Fitting a nanobody to a strand edge of a WG repeat-containing protein

An exposed strand offers backbone hydrogen bonds that water can satisfy too, so a binder must pair with it accurately while also covering the nonpolar side chains alongside. That was the problem posed by this site on a WG repeat-containing protein from Bacteroidales. All structures and outcomes here were computed, and no affinity was measured.

Target: MDSTNWVFVDKEMNIISEEYEDVQPFNEGYAAVKKNNLWGYIDTTFQVKISYKYDQCSSFKNGLASFEIRGGKSLIIEGYINKKGEVVWQKEYSNWQ

Starting nanobody: QVQLVESGGGVVQAGGSLRLSCAASGSTLSTYNVAWYRQAPGNVRRLVAAISSSGSTINYEDSVRGRFTISRDNAENTVSLQMNSLKPEDTAIYYCNVLFRYGGPGVARSSWGQGTQVTVSS

Computed backbone of the complex, before any changes:
Amino acid sequence: MDSTNWVFVDKEMNIISEEYEDVQPFNEGYAAVKKNNLWGYIDTTFQVKISYKYDQCSSFKNGLASFEIRGGKSLIIEGYINKKGEVVWQKEYSNWQ
Amino acid sequence: QVQLVESGGGVVQAGGSLRLSCAASGSTLSTYNVAWYRQAPGNVRRLVAAISSSGSTINYEDSVRGRFTISRDNAENTVSLQMNSLKPEDTAIYYCNVLFRYGGPGVARSSWGQGTQVTVSS
């Protein structure tokens, strides 16, 4: 069984988290983590604080993180969330050439 | 990617010994930090022992210190876990793990074997 996955490690390279499909480093007390092909955010105790629902997202900077949600086809919703996971603004567009 | 194969598990009486071995296909272990983890029924996977790629840094979980010895054998391309003075609480599936440093501070990729069962009867 293949089990190559992303983990968080301490300074001695010990694994300190469960495994994720992808991760971003912690910033401003949160880290983006990917499960079931969707991103969410965990805090420094590895508890999920913003549920898995984004197709792409950024680390938090100045209290905000960018996100992208794809509606399938060509529909894309992009925007920013605060640390409570509330959308502070967003826009929707079609990614047809 | 790298496939890891553990061997050496089995059933042993308390006070006995086992030697686990970890080998990789398609890659040499000498370039990786290698660790043994174990998972008892109903529990999360926990670190048992780790050895750096150079062999100069070795860590053990407190409950196995003095009883278990992790080592690497570059000639055989293996990392081993010698387990002495085994106790029933050492019963678990033992997994070999390698870590790659990639993608930024505090994150890494891991690769695991399928595990080998160790059962210690009293």
């Amino acid at each position: 069984m293949d089990s190559t996955n992303w983990v968080f490690v301490d300074k001695e390279m010990n694994i300190i988290s469960e495994e994720y499909e992808d991760v971003q480093p912690f910033n401003e007390g949160y880290a983006a983590v990917k499960k079931n092909n969707l991103w969410g955010y965990i805090d420094t105790t590895f508890q999920v604080k913003i549920s898995y629902k984004y197709d792409q997202c950024s680390s938090f900077k100045n209290g905000l993180a960018s996100f992208e949600i794809r509606g399938g086809k060509s529909l894309i919703i992009e925007g920013y969330i605060n640390k409570k996971g509330e959308v502070v603004w967003q826009k929707e567009y079609s990614n047809w050439q | 990617q790298v496939q890891l194969v553990e061997s050496g598990g089995g059933v042993v009486q308390a006070g006995g010994s086992l030697r686990l071995s970890c080998a990789a296909s398609g890659s040499t272990l000498s370039t990786y930090n290698v660790a043994w983890y174990r998972q008892a029924p109903g529990n999360v996977r926990r670190l048992v022992a780790a050895i750096s790629s150079s062999g100069s840094t070795i860590n053990y979980e407190d409950s196995v210190r003095g009883r278990f010895t992790i080592s690497r054998d570059n000639a055989e391309n293996t990392v081993s876990l010698q387990m002495n003075s085994l106790k029933p609480e050492d019963t678990a599936i033992y997994y070999c793990n390698v870590l790659f440093r990639y993608g930024g501070p505090g994150v890494a990729r891991s690769s695991w074997g399928q595990g080998t069962q160790v059962t210690v009867s009293s």

Numbering is sequential along each chain, rather than by an antibody scheme, and replacements always refer to the binder. At the start, CDR3 residues Gly106, Ala108 and Ser110 made backbone hydrogen bonds with target Val9, Val7 and Asn5, respectively. Binder Val107 lay against target Phe8, Val23 and Pro25, while Leu99 and framework residues Tyr37 and Trp112 gathered around target Ile15. Each trial was compared with the best design so far, called the parent sequence.

1. Asn33Met in CDR1, with Gly106Leu and Val107Leu in CDR3, brought a predicted loss in complex formation. The variant could not be placed reliably on the target. It had altered both the glycine paired with target Val9 and the adjoining nonpolar contact, and either could have unsettled the strand.

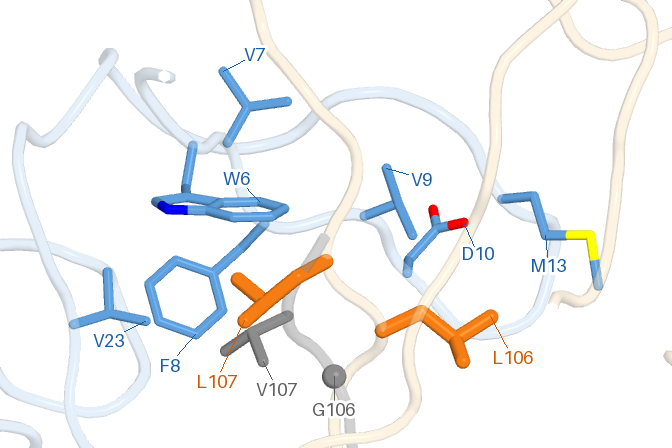
Val107Leu and Gly106Leu near target Phe8, Val9 and Val23, with old side chains gray, new ones orange and target residues blue. Throughout, dashed lines are the polar contacts of just the one model drawn; only those that persist from model to model count as bonds in the text.

2. The predicted interaction of the Tyr102Arg, Ala108Glu variant was far weaker than that of the parent sequence. No dependable complex emerged. Tyr102 had rested on target Trp6, and Ala108 had paired with target Val7, where a carboxylate might be costly to strip of water.

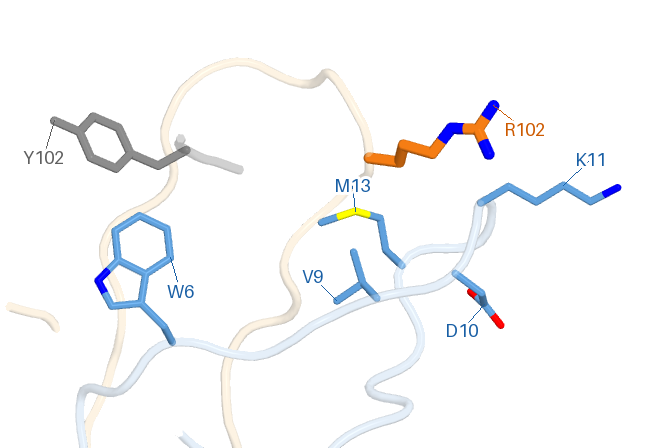
Tyr102Arg near target Trp6, with the variant laid onto the earlier design's pose.

3. After Gly106Arg and Ser111Asp in CDR3, the binder was expected to hold the target much more loosely. Its position became uncertain. Ser111 had made no lasting contact, so suspicion fell on replacing the glycine opposite target Val9, which may supply clearance or an unusual backbone conformation.

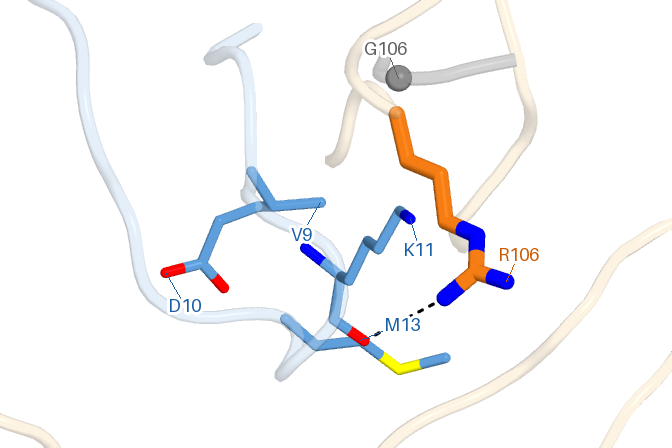
Gly106Arg beside target Val9, Asp10 and Lys11.

4. For Tyr102Phe, Gly104His and Ser110Asp, all in CDR3, the computed consequence was a large loss. No binding mode was well defined. Gly104 had only grazed target Pro25, but Ser110 had lain against target Val7, and an aspartate there would plausibly be repelled by nearby target Glu19.

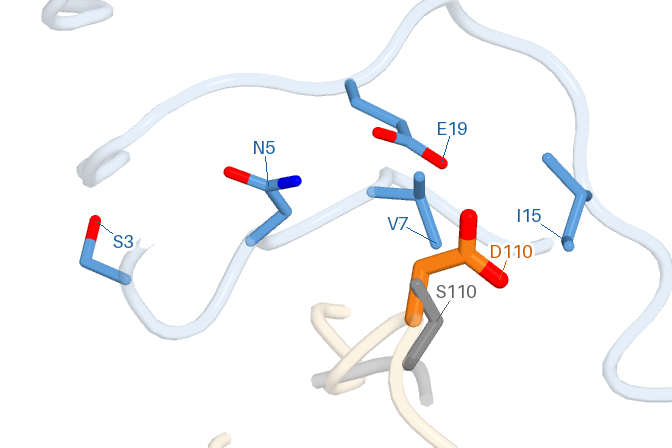
Ser110Asp near target Asn5, Val7 and Glu19.

5. The Gly106Gln, Arg109Trp variant lost much of the predicted strength of the parent sequence. The model offered no trustworthy arrangement. Arg109 had lain on target Trp6, and a rigid indole might fit there poorly, although this was also another failure involving a side chain added at binder position 106.

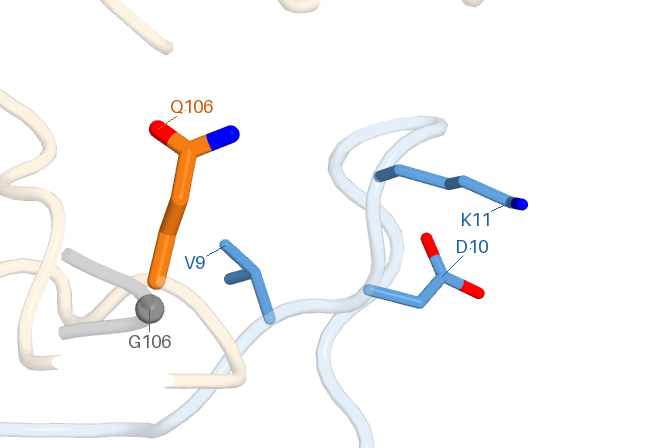
Gly106Gln beside target Val9, Asp10 and Lys11.

6. With Tyr102Arg and Ser110Thr, the binder was predicted to hold on more tightly, and this became the parent sequence. Arg102 still rested on target Trp6. Thr110 kept the backbone bond, and its packing shifted from target Val7 to target Asn5 and Glu19. Binder Ala108 gained target Val9, while Trp112 lost target Ile15. Threonine's preference for strands may have helped, though the replacements were not separated. Since Arg102 was tolerated here, Ala108Glu became the likelier culprit in trial 2.

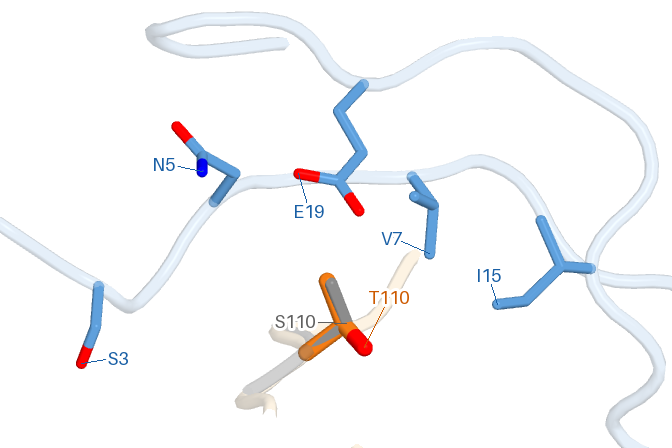
Ser110Thr near target Asn5, Val7 and Glu19.

7. Thr57Ser in CDR2, with Asn97Ser and Leu99Val in CDR3, caused a large predicted loss of binding. No convincing complex remained. Thr57 and Asn97 had contributed little contact, whereas Leu99 had covered target Met13 and Ile15, which the shorter valine might not reach.

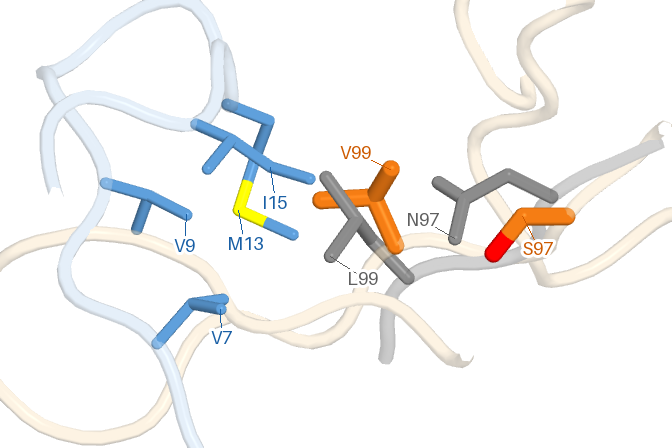
Leu99Val and Asn97Ser near target Met13 and Ile15, with the variant laid onto the earlier design's pose.

8. The variant carrying Ile51Val, Val107Ile and Ala108Tyr gained predicted strength and became the parent sequence. Position 51, in CDR2, stayed clear of the target. Where Val107 had touched target Phe8 and Val23, Ile107 also reached Trp6 and Pro25, suggesting a better-filled hydrophobic patch. Tyr108 preserved the backbone bond and the contact with target Val9. Binder Leu99 gained that valine and Trp112 recovered target Ile15, while Arg101 and Arg102 drew back from target Met13 and Trp6, respectively.

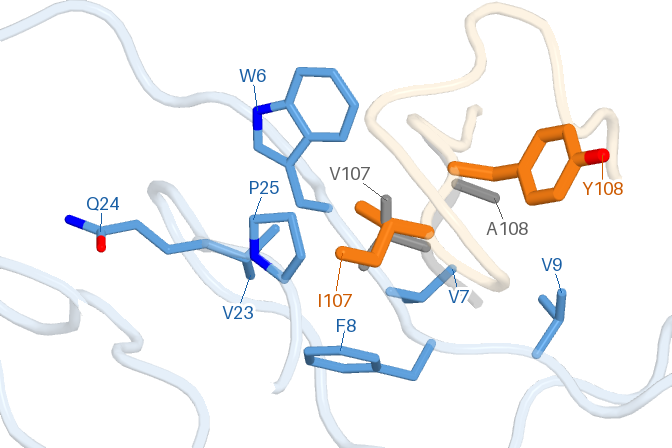
Val107Ile and Ala108Tyr among target Trp6, Phe8, Val9, Val23 and Pro25.

9. After Phe100Met and Pro105Gly in CDR3, the modelled hold was about as tight as before, and the parent sequence stood. Neither residue at position 100 engaged the target. Gly105 gave up the proline's contact with target Pro25 and merely brushed target Phe8. In apparent compensation, binder Ala50 and Thr57 met target Met13, and Arg102 returned to target Trp6.

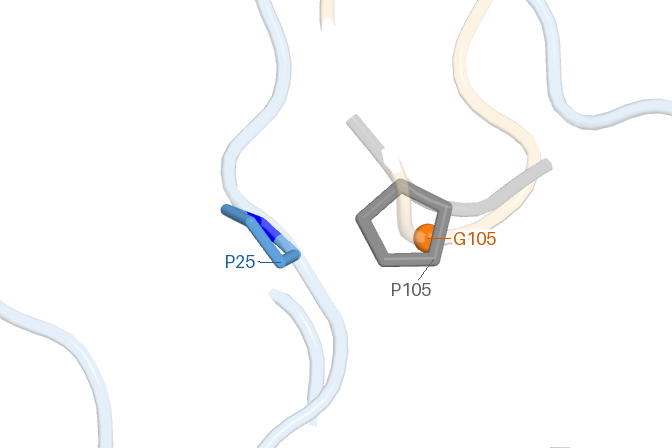
Pro105Gly beside target Pro25.

10. Ala50Ile in CDR2, with Gly106Ser and Arg109Gly, produced a large computed loss. The binder found no reliable placement. Removing the Arg109 side chain took away packing on target Thr4 and Trp6 and probably loosened the strand, so the result could not show whether serine alone was too large opposite target Val9.

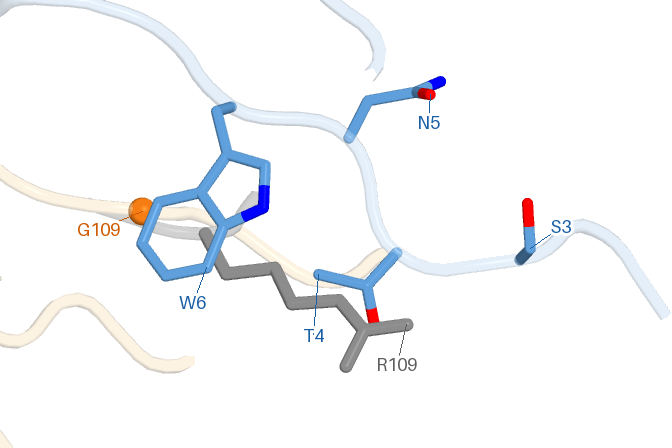
Arg109Gly near target Thr4 and Trp6.

11. The predicted interaction of the Arg101Met, Arg102Val, Tyr108Trp variant fell far below that of the parent sequence. Its geometry was unresolved. Both arginines had only skimmed target Trp6, but their charge may have suited this acidic protein, and tryptophan may have been too bulky against target Val9.

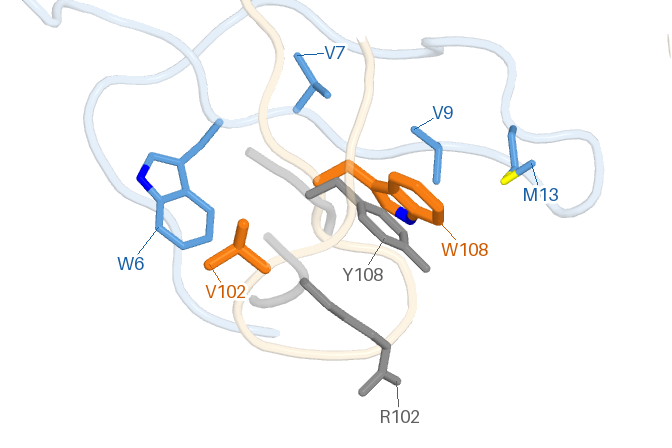
Tyr108Trp and Arg102Val near target Trp6, Val7 and Val9.

12. After Arg101Lys and Ile107Leu, the binder was expected to hold on more loosely. Lys101 lost a marginal contact with target Trp6. Leu107 retained target Trp6, Phe8 and Val23, but both it and binder Pro105 lost target Pro25, although Ala50 gained target Met13. Leucine matches isoleucine in size, so the position of the branch may have mattered.

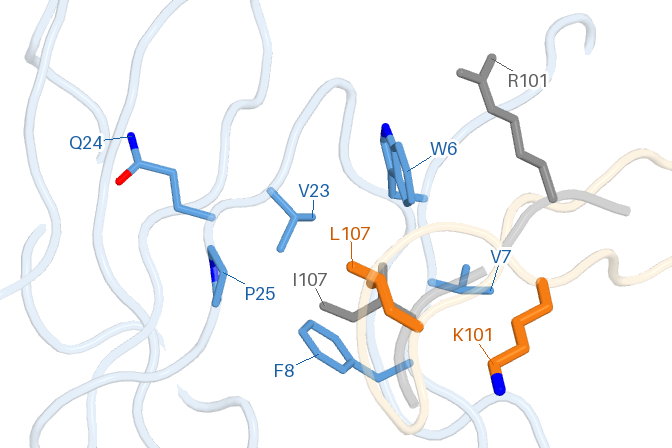
Ile107Leu and Arg101Lys near target Trp6, Phe8, Val23 and Pro25.

13. Ile107Ala, Tyr108Phe and Arg109Lys gave a predicted loss in complex formation. Ala107 touched only target Phe8, and binder Pro105 left target Pro25. Phe108 kept the tyrosine's contacts and added target Met13, while Lys109 kept target Trp6 but lost Thr4. The uncovered hydrophobic patch seemed the simplest explanation.

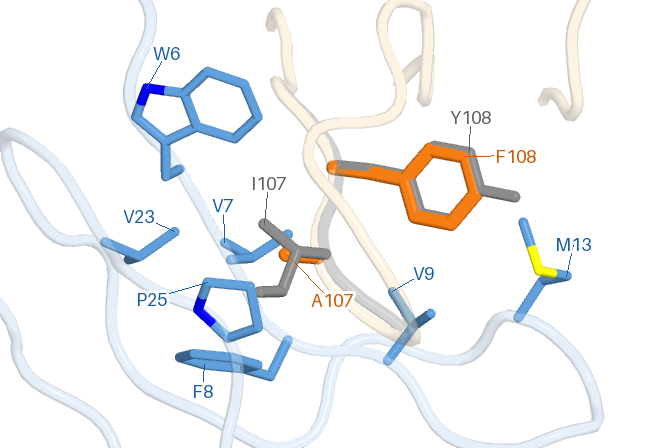
Tyr108Phe and Ile107Ala near target Phe8, Val9 and Met13.

14. The Asn33Ala, Leu99Ile, Thr110Tyr variant had a far weaker computed interaction than the parent sequence. No credible complex formed. Asn33 had touched target Met13, and Leu99 had spanned target Val9, Met13 and Ile15. Those contacts may have suffered, or tyrosine may have crowded the space among target Asn5, Val7 and Glu19.

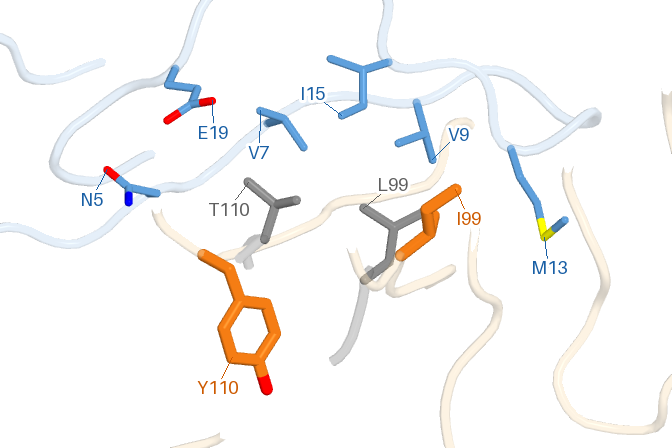
Thr110Tyr and Leu99Ile near target Asn5, Ile15 and Glu19, with the variant laid onto the earlier design's pose.

15. With Asn33Asp, Ile107Ala and Tyr108Phe, the predicted hold was much looser. Ala107 again reached only target Phe8, while Phe108 kept the tyrosine's contacts. Binder Pro105 and Arg109 lost target Pro25 and Thr4, respectively, and Ala50 gained target Met13. Asp33 still touched that methionine, and a charge against its nonpolar side chain may explain why this variant fared worse than that of trial 13.

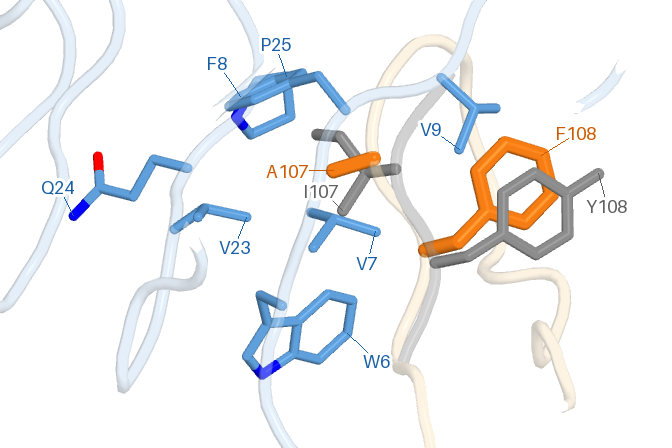
Ile107Ala and Tyr108Phe near target Phe8, Val9 and Val23.

16. Asn33Ile, Phe100Met and Pro105Gly yielded a predicted gain, and all were carried into the parent sequence. Only Asn33Ile distinguished this variant from the neutral one in trial 9, so it earned the credit in this background. Isoleucine presumably gave target Met13 a better nonpolar partner than the amide had. The shifts seen in trial 9 recurred, and binder Arg109 lost target Thr4. Binder Arg102 also made a salt bridge with target Asp22 and a hydrogen bond to the backbone of target Val23.

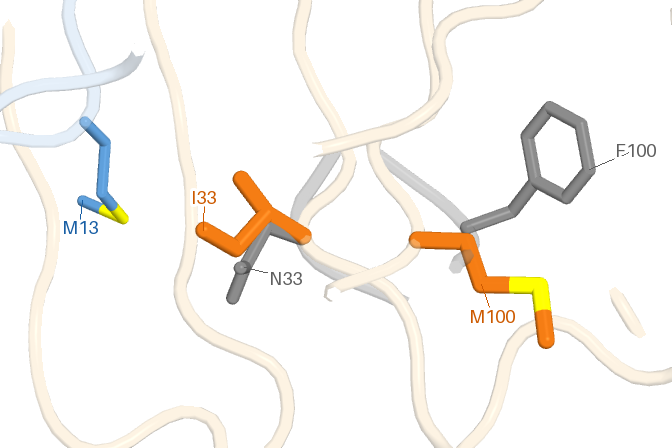
Asn33Ile and Phe100Met with target Met13.

17. The Arg102Ile, Tyr108Ser, Thr110Asp variant lost a great deal of predicted strength. It could not be positioned with any certainty. Isoleucine could not reproduce the salt bridge to target Asp22, serine offered target Val9 little cover, and aspartate again approached target Glu19. Any of these might have been responsible.

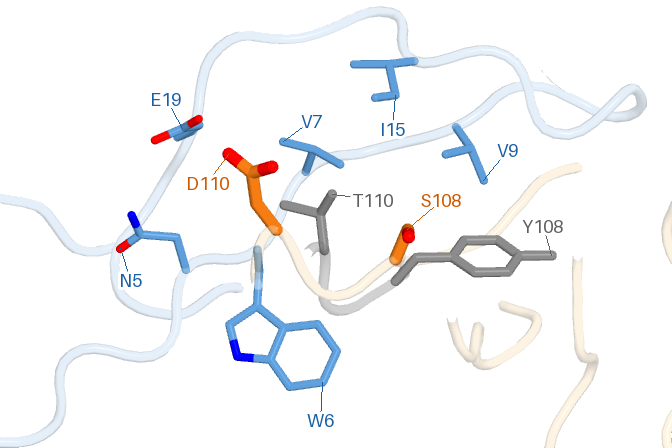
Thr110Asp and Tyr108Ser near target Val7, Val9 and Glu19.

18. After Ile58Met in CDR2, with Arg109Lys and Thr110Tyr, the modelled hold was far looser. No reliable complex was obtained. Ile58 had scarcely met target Met13, and Lys109 had been compatible with a defined complex in trial 13. That pointed, tentatively, to tyrosine displacing the threonine's close fit against target Asn5, Val7 and Glu19.

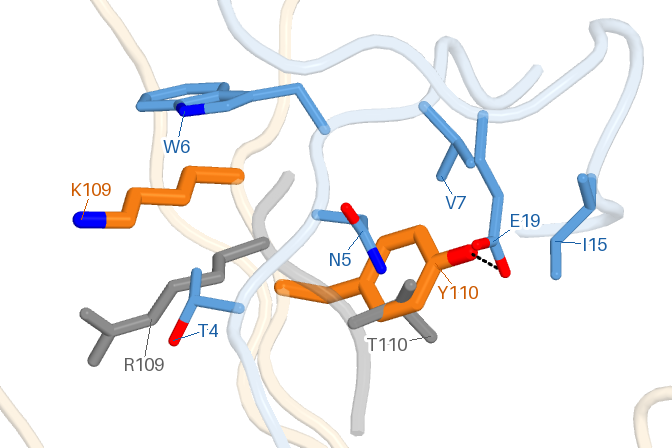
Thr110Tyr and Arg109Lys near target Asn5, Trp6, Val7 and Glu19.

The best design came from trial 16 and was predicted to bind far better than the start, with a confidently modelled interface. It carried Asn33Ile, Ile51Val, Phe100Met, Tyr102Arg, Pro105Gly, Val107Ile, Ala108Tyr and Ser110Thr.

Final nanobody: QVQLVESGGGVVQAGGSLRLSCAASGSTLSTYIVAWYRQAPGNVRRLVAAVSSSGSTINYEDSVRGRFTISRDNAENTVSLQMNSLKPEDTAIYYCNVLMRRGGGGIYRTSWGQGTQVTVSS

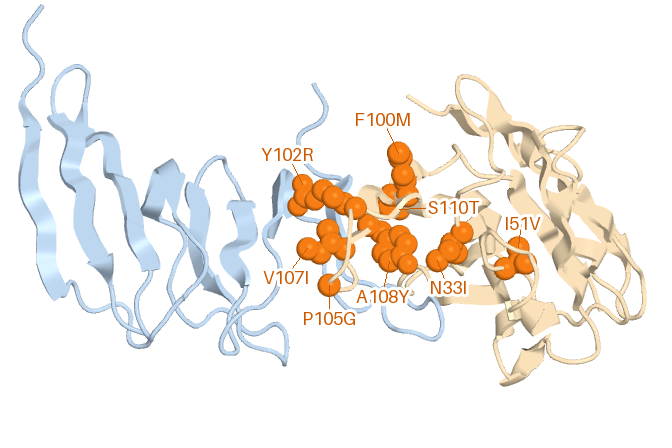
The final complex, with the target pale blue, the binder pale orange and side chains that differ from the start as orange spheres.

The predictions favor a CDR3 strand paired with target Val9, Val7 and Asn5 through binder positions 106, 108 and 110, with glycine, tyrosine and threonine there, respectively. Between them, they favor isoleucine at 107 to fill the patch of target Trp6, Phe8, Val23 and Pro25, and arginine at 109 along target Trp6. Arginine at 102 adds a partner for target Asp22. Alongside the strand, the preferred cover is nonpolar: binder Ile33 on target Met13, and binder Leu99 and Trp112 on target Ile15.

The predictions argue against replacing binder Gly106, shrinking or rebranching Ile107 or Leu99, placing acids at 33, 108 or 110, and forcing a large ring into 110. Because replacements were always made in combination, these cautions remain inferences.